# Editing a minibinder against a bacterial Bro-N domain-containing protein

The target is a Bro-N domain-containing protein from bacteria.

Target sequence: MVDKPNKLIVFQSKEIRRIWHEDEWYYSVVDIVAALTDSTNPRDYWYKMKIRVKEEDGFEPSTVCRQLKVEAPDGKMRATDCSNTEGVLRIIQ

Starting binder sequence: VSLFERKIAKIFKRIFKKIIKENKKNYSKAKRAYRRAIKELAKALRRFKKSGGSKEEEDSFIHYFIKYTKQFRKTLKEFKKAEKQ

The two are predicted to dock like this:
Amino acid sequence: MVDKPNKLIVFQSKEIRRIWHEDEWYYSVVDIVAALTDSTNPRDYWYKMKIRVKEEDGFEPSTVCRQLKVEAPDGKMRATDCSNTEGVLRIIQ
Amino acid sequence: VSLFERKIAKIFKRIFKKIIKENKKNYSKAKRAYRRAIKELAKALRRFKKSGGSKEEEDSFIHYFIKYTKQFRKTLKEFKKAEKQ
Repeated sequence: MVDKPNKLIVFQSKEIRRIWHEDEWYYSVVDIVAALTDSTNPRDYWYKMKIRVKEEDGFEPSTVCRQLKVEAPDGKMRATDCSNTEGVLRIIQ
Repeated sequence: VSLFERKIAKIFKRIFKKIIKENKKNYSKAKRAYRRAIKELAKALRRFKKSGGSKEEEDSFIHYFIKYTKQFRKTLKEFKKAEKQ
């Protein structure tokens, strides 16, 4: 089903950018982090999470991520880390 | 609200309440219990997708995952403060 919007609205009206890739939705990981943390710097938070998850679990988040283009605030399409639902669950644990 | 969405919301709520109750003021135990619960939910989602589950049900997973994880993270911060005192 590819007729759904590229933005998912979640709890507290937070916006999660997504893109249809390889027959499933891939979600912007930075947007997931922003929705979970209310951080003023979700990119930095995500960077630190990648290090922590690797150190604590031996898991490389890049194995479940893709660099996919989503719309940036300036309206241009830019690549960012995106993951499917299973990857999100694995990263955020 | 679909029947599946109500079931997902109920499952997340029940897991969250159980973890908090059973691991009161113990940050490390609560965090480990949550990680185990999320791994089991991920396995269940994988099985559901293999059996032909709908993409709409997957959106419900994301929605309630964010809702209850955000609430759980707030509670973990309180547990962490209690452990350090």

Nothing here is measured: every structure and every effect on binding is a computed prediction.

## Along the binder's second and third helices

What happens when the binder takes R35H and L45N, both in helix 2?

Predicted binding is weaker, so the starting design stays. Binder R35 forms salt bridges with the target's E56 and D57, whereas H35 only keeps the contact with target Q93. Binder N45, like the leucine, meets target T85. The lost charge pairing is a plausible cost, though the more polar residue at 45 may contribute.

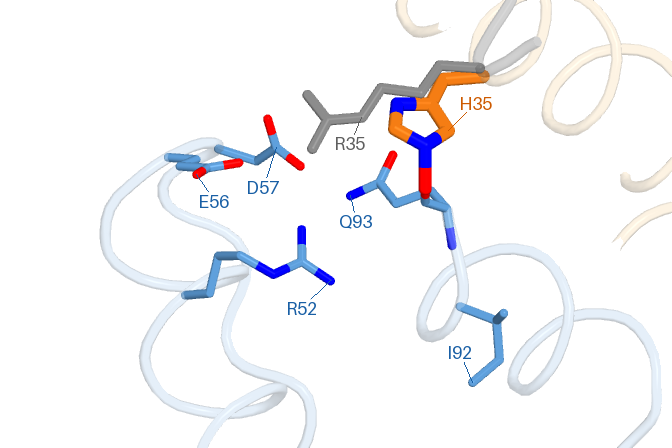
R35H near target E56, D57 and Q93, with the old side chain gray, the new one orange and target residues blue. Dashes in these pictures mark polar contacts in a single prediction; the discussion ignores those that don't recur across predictions.

How does the starting design fare with I38L and T69N?

It underperforms badly in silico, and the variant cannot be placed reliably on the target. Originally, binder I38 rests against target L89, and binder T69 against target L36. Asparagine may be too polar a neighbor for leucine, but there are no new contacts to check this against.

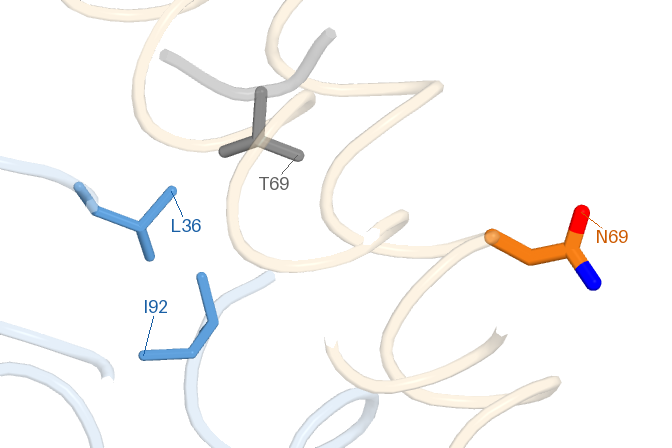
T69N near target L36 and I92, with the variant laid onto the earlier design's pose.

What do E58Q, D59S and I66L do together in helix 3?

Predicted binding is about the same, and the edits are not kept. Binder Q58 leaves target T85 for W20 and E24. Binder S59 replaces salt bridges to target K4 and R18 with a hydrogen bond to R18. Binder L66 swaps target V10 and A35 for F11 and I32, keeping L36. The gains and losses may simply cancel.

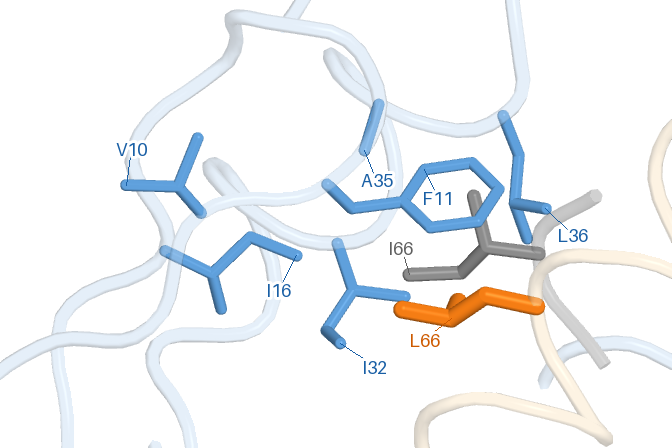
I66L among target V10, F11, I32, A35 and L36.

What if I38L is paired with E56R?

The variant performs on a par with the starting design in silico and is set aside. Binder L38 only grazes target L89 and I92. Binder E56 had merely brushed target K4, and its replacement finds no lasting partner. Since I38L is tolerated here, T69N looks the likelier cause of the second round's loss.

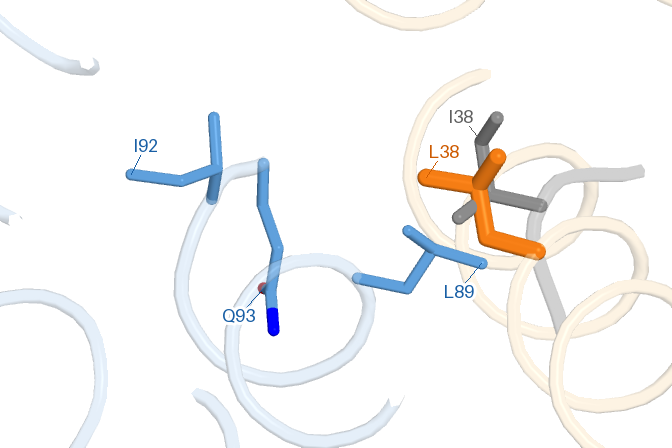
I38L beside target L89, I92 and Q93.

## Around the target's Y27 and T85

How do E58A and D59N affect the design?

They weaken predicted binding and are dropped. Binder A58 cannot make the glutamate's hydrogen bond to target T85 and hardly reaches it. Binder N59 hydrogen-bonds to target Y27 but gives up K4, L8 and R18. Unlike the earlier glutamine and serine, this pair neither gains target W20 nor holds R18, which may explain the difference.

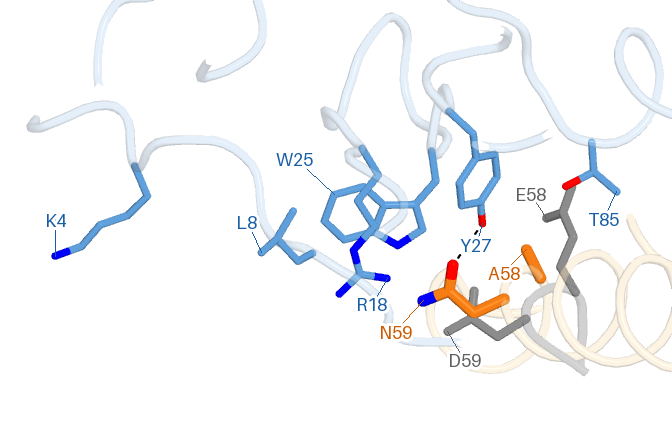
E58A and D59N with target K4, R18, Y27 and T85.

What comes of combining L45F with E58Q?

This variant outperforms the start in silico and becomes the best design so far. The larger binder F45 covers target E86 as well as T85, while binder Q58 trades its hydrogen bond with target T85 for contact with W20. Nearby, binder K55 gains target W25 and binder I62 gains target V88. Broader packing may be the benefit, though neither edit is tested alone.

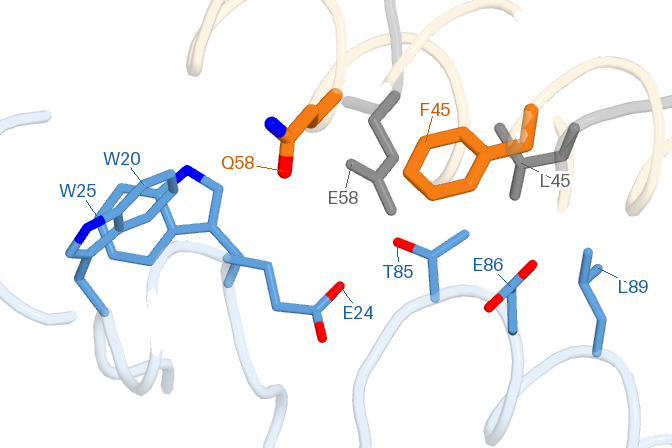
L45F and E58Q with target W20, T85 and E86.

With F45 and Q58 in the binder, what do K39R and I62D do?

Predicted binding is far weaker, with no dependable placement of the binder, and both edits are discarded. Binder K39 has no stable partner, but binder I62 nestles against target Y27, T85 and V88. Pushing a charged aspartate into that largely nonpolar spot is the probable cause.

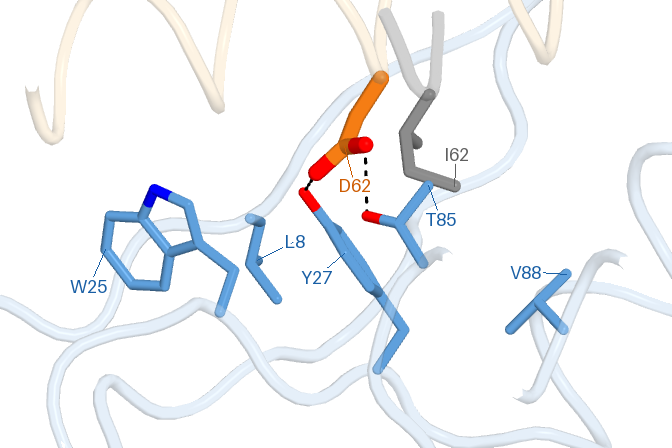
I62D facing target Y27, T85 and V88.

## The two ends of the interface

Does anything change with K49R and K67H?

The pair underperforms the best design so far in silico. Yet binder R49 keeps the salt bridge to target E24, and binder H67 still lies against target F11. Binder K70 does lose its own contact with target F11, but the contacts offer no clear explanation.

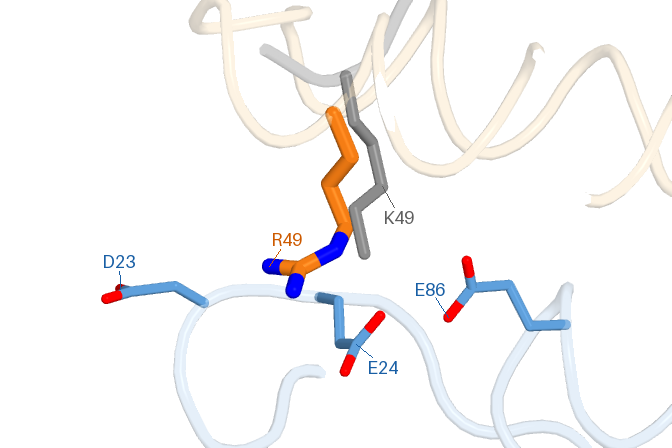
K49R near target D23, E24 and E86.

What is the effect of Y34H with R73K?

Predicted binding becomes much weaker. Binder Y34 leans on target Q93 and binder R73 hydrogen-bonds to target Y45, while neither replacement holds any contact. The shorter side chains may fall short of their partners, but this round cannot divide the loss between them.

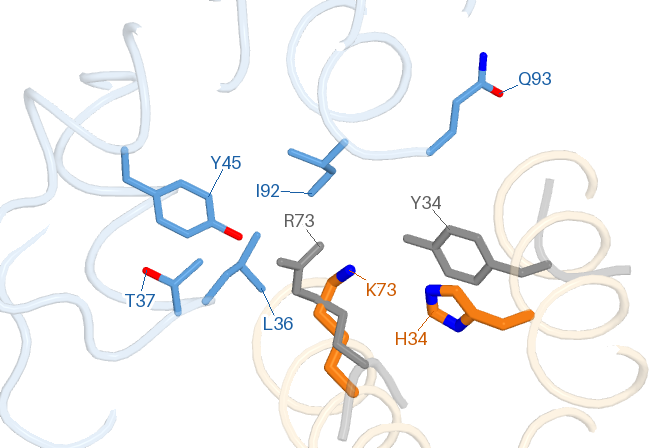
Y34H and R73K with target Y45, I92 and Q93.

How does the binder respond to K49L and K55R?

It underperforms by a wide margin in silico and sits differently on the target. Binder K49 had paired with target E24, and binder K55 had lain along target W20 and W25. In the new arrangement, binder L49 meets target Y27, T85 and V88, and binder R55 has no regular partner. The lysines may help fix the binder's position.

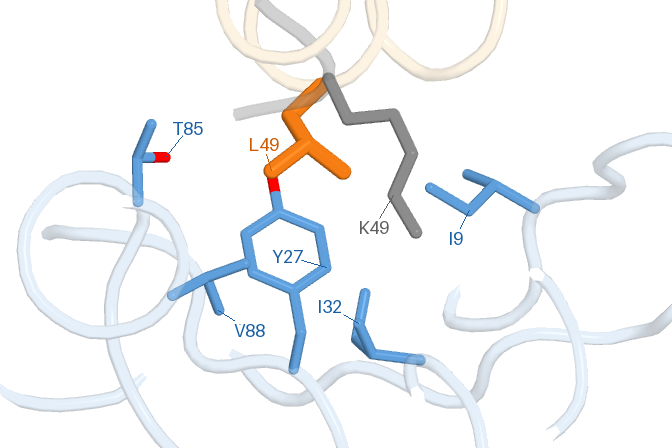
K49L near target Y27, T85 and V88, with the old binder laid onto the new pose.

What follows from I62A together with R73T?

The result is far weaker predicted binding. Binder A62 still touches target Y27 but no longer T85 or V88, and binder T73 loses the hydrogen bond to target Y45. Alanine probably leaves a gap where isoleucine fitted, in keeping with the I62D round, though R73T may share the cost.

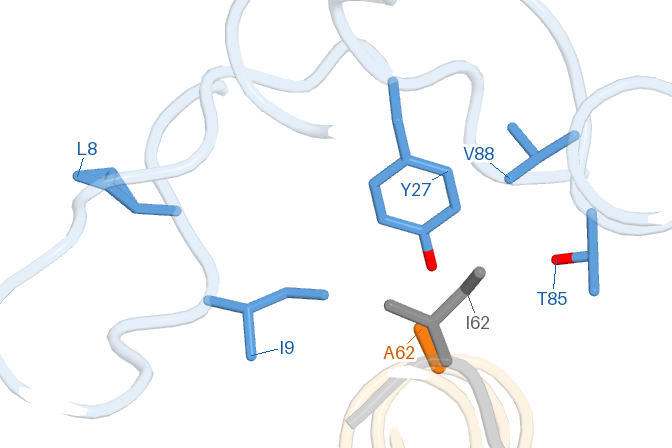
I62A beside target Y27, T85 and V88.

## The target's strands from R18 to Y27

Where do Q58D and D59R leave the design?

It underperforms in silico, so the L45F and E58Q variant remains the best design so far. Binder D58 leaves target W20, touches W25 and hydrogen-bonds to Y27 and T85. Binder R59 contacts only target I9, losing the aspartate's contact with L8, salt bridge to R18 and hydrogen bond to Y27. A long, positive side chain probably suits the surroundings of target R18 poorly.

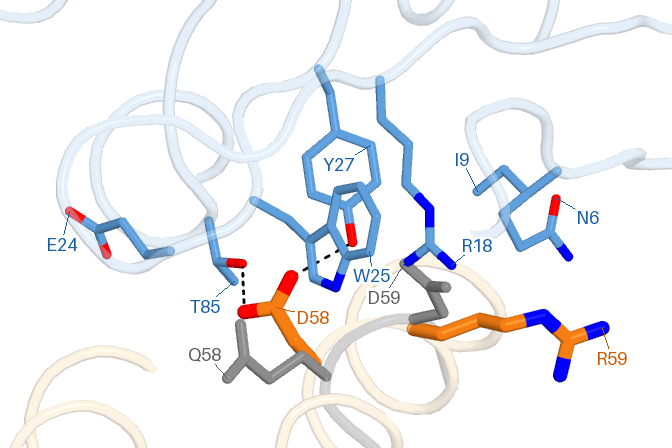
Q58D and D59R with target I9, R18, W25, Y27 and T85.

What about K49I with K55H?

Predicted binding is much weaker, and no trustworthy arrangement of the complex emerges. Isoleucine cannot form binder K49's salt bridge to target E24, and histidine lacks the flexible chain that binder K55 lays along target W20 and W25. Replacing both lysines has again been costly, though their separate shares remain unknown.

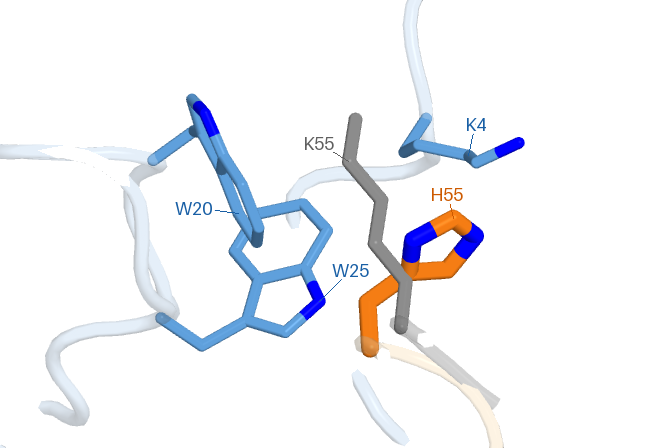
K55H near target K4, W20 and W25.

How do R35I and K49E compare with the best design so far?

They underperform it heavily in silico. Binder I35 touches target Q93 but cannot keep the salt bridge to D57. Binder E49 only skims target E24, W25 and Y27, and now carries the same charge as its former partner. Together these losses suggest that the acidic sites favor positive partners.

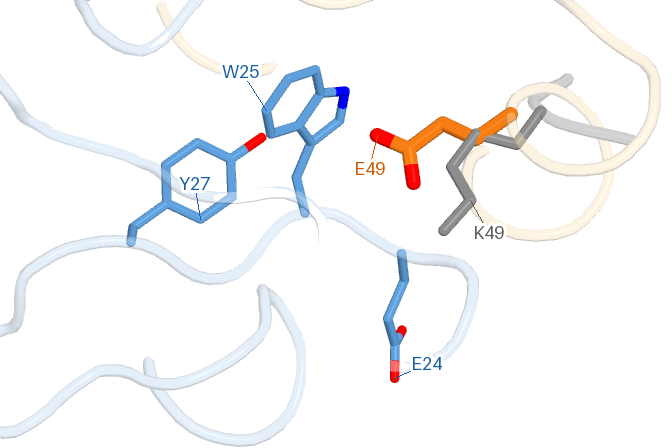
K49E near target E24, W25 and Y27, with the old binder laid onto the new pose.

What happens with K39R, F48L and D59S?

Predicted binding is stronger, and all three edits are carried forward. Binder positions 39 and 48 make no sustained contact with the target before or after. Binder S59 stays against target L8 and hydrogen-bonds to R18 and W25, replacing the salt bridge to R18 and the bond to Y27. A small neutral group evidently serves here. Still, D59S also appeared in a round with no net change, and the other edits could act indirectly, so the credit is uncertain.

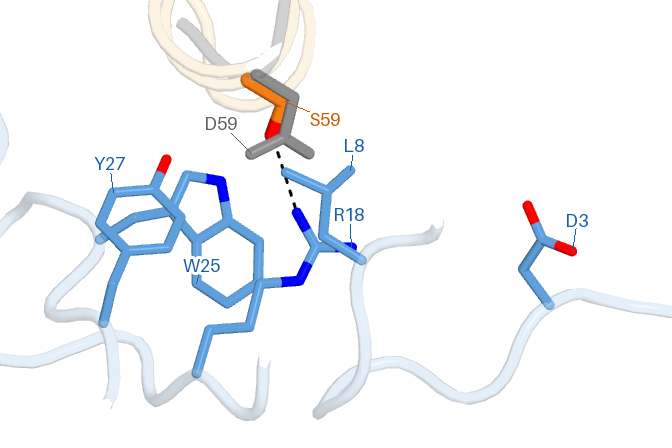
D59S with target L8, R18, W25 and Y27.

## Around the target's L36 and I92

On this updated binder, what do F65K and K70N do?

They make predicted binding far weaker and are not retained. Binder F65 lies across target V88, L89 and I92. Lysine loses V88 and brings a charge to this nonpolar patch, a cost its hydrogen bond to the backbone of target I92 seems unlikely to repay. Binder N70 scarcely reaches target A35 and L36, giving up the lysine's contact with F11 and hydrogen bonds to Q12 and the A35 backbone. Either edit could account for much of the loss.

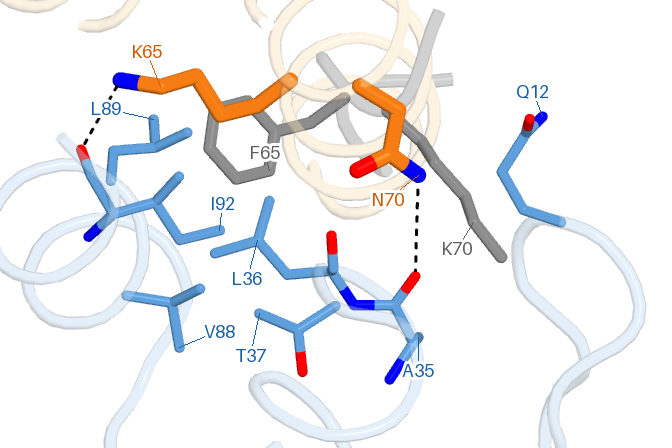
F65K and K70N with target Q12, A35, L36, V88, L89 and I92.

How does I66L fare alongside R73F?

The pair outperforms the best design so far in silico and is kept. Binder L66 exchanges target V10 and I16 for F11 and I32 while holding L36. Binder F73 gives up the hydrogen bond to target Y45 and settles against I92. Unlike the lysine and threonine tried there, it finds a new partner. A better hydrophobic fit is a reasonable inference, though it cannot be assigned to one edit.

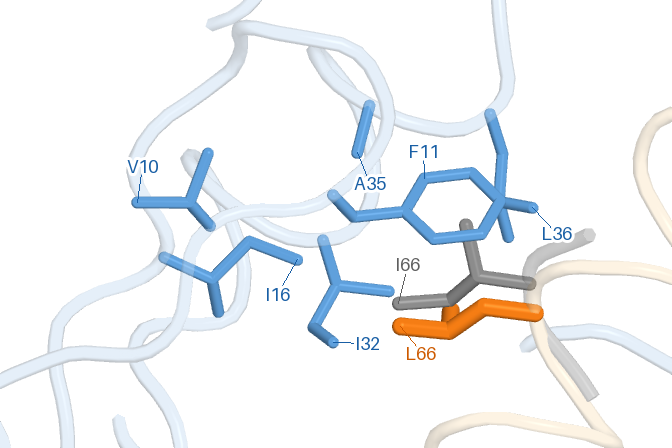
I66L among target V10, F11, I16, I32 and L36.

## The interface as a whole

The best design overall carries K39R, L45F, F48L, E58Q, D59S, I66L and R73F. Its predicted binding is far stronger than the starting design's, and its interface is modelled with confidence.

Final binder sequence: VSLFERKIAKIFKRIFKKIIKENKKNYSKAKRAYRRAIRELAKAFRRLKKSGGSKEEQSSFIHYFLKYTKQFFKTLKEFKKAEKQ

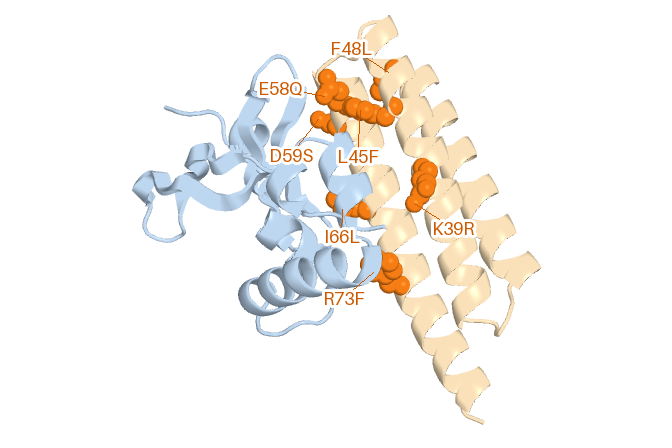
The final complex, with the target pale blue, the binder pale orange and side chains that differ from the start as orange spheres.

The predictions favor a hydrophobic face on binder helix 3: I62 against target Y27 and V88, F65 across target V88, L89 and I92, L66 against target F11, I32 and L36, and F73 on target I92. Helix 2 extends that face, with binder F45 over target T85 and E86, binder Y34 on target Q93, and isoleucine or leucine at 38 near target L89.

Around this core, they favor positive side chains facing acids, with binder R35 at target D57 and binder K49 at target E24. Lysine also appears suitable at binder position 55, along target W20 and W25, and at 70, beside target F11, A35 and L36. Neutral polar residues serve by the target's strands, where binder Q58 meets target W20 and binder S59 hydrogen-bonds to target R18 and W25.

The predictions disfavor variants that put charge at binder positions 62 or 65, shrink 62 to alanine, place asparagine at 69 or arginine at 59, or remove the positive charge at 35 or 49. Because every round combines edits, each of these single-position preferences remains an inference.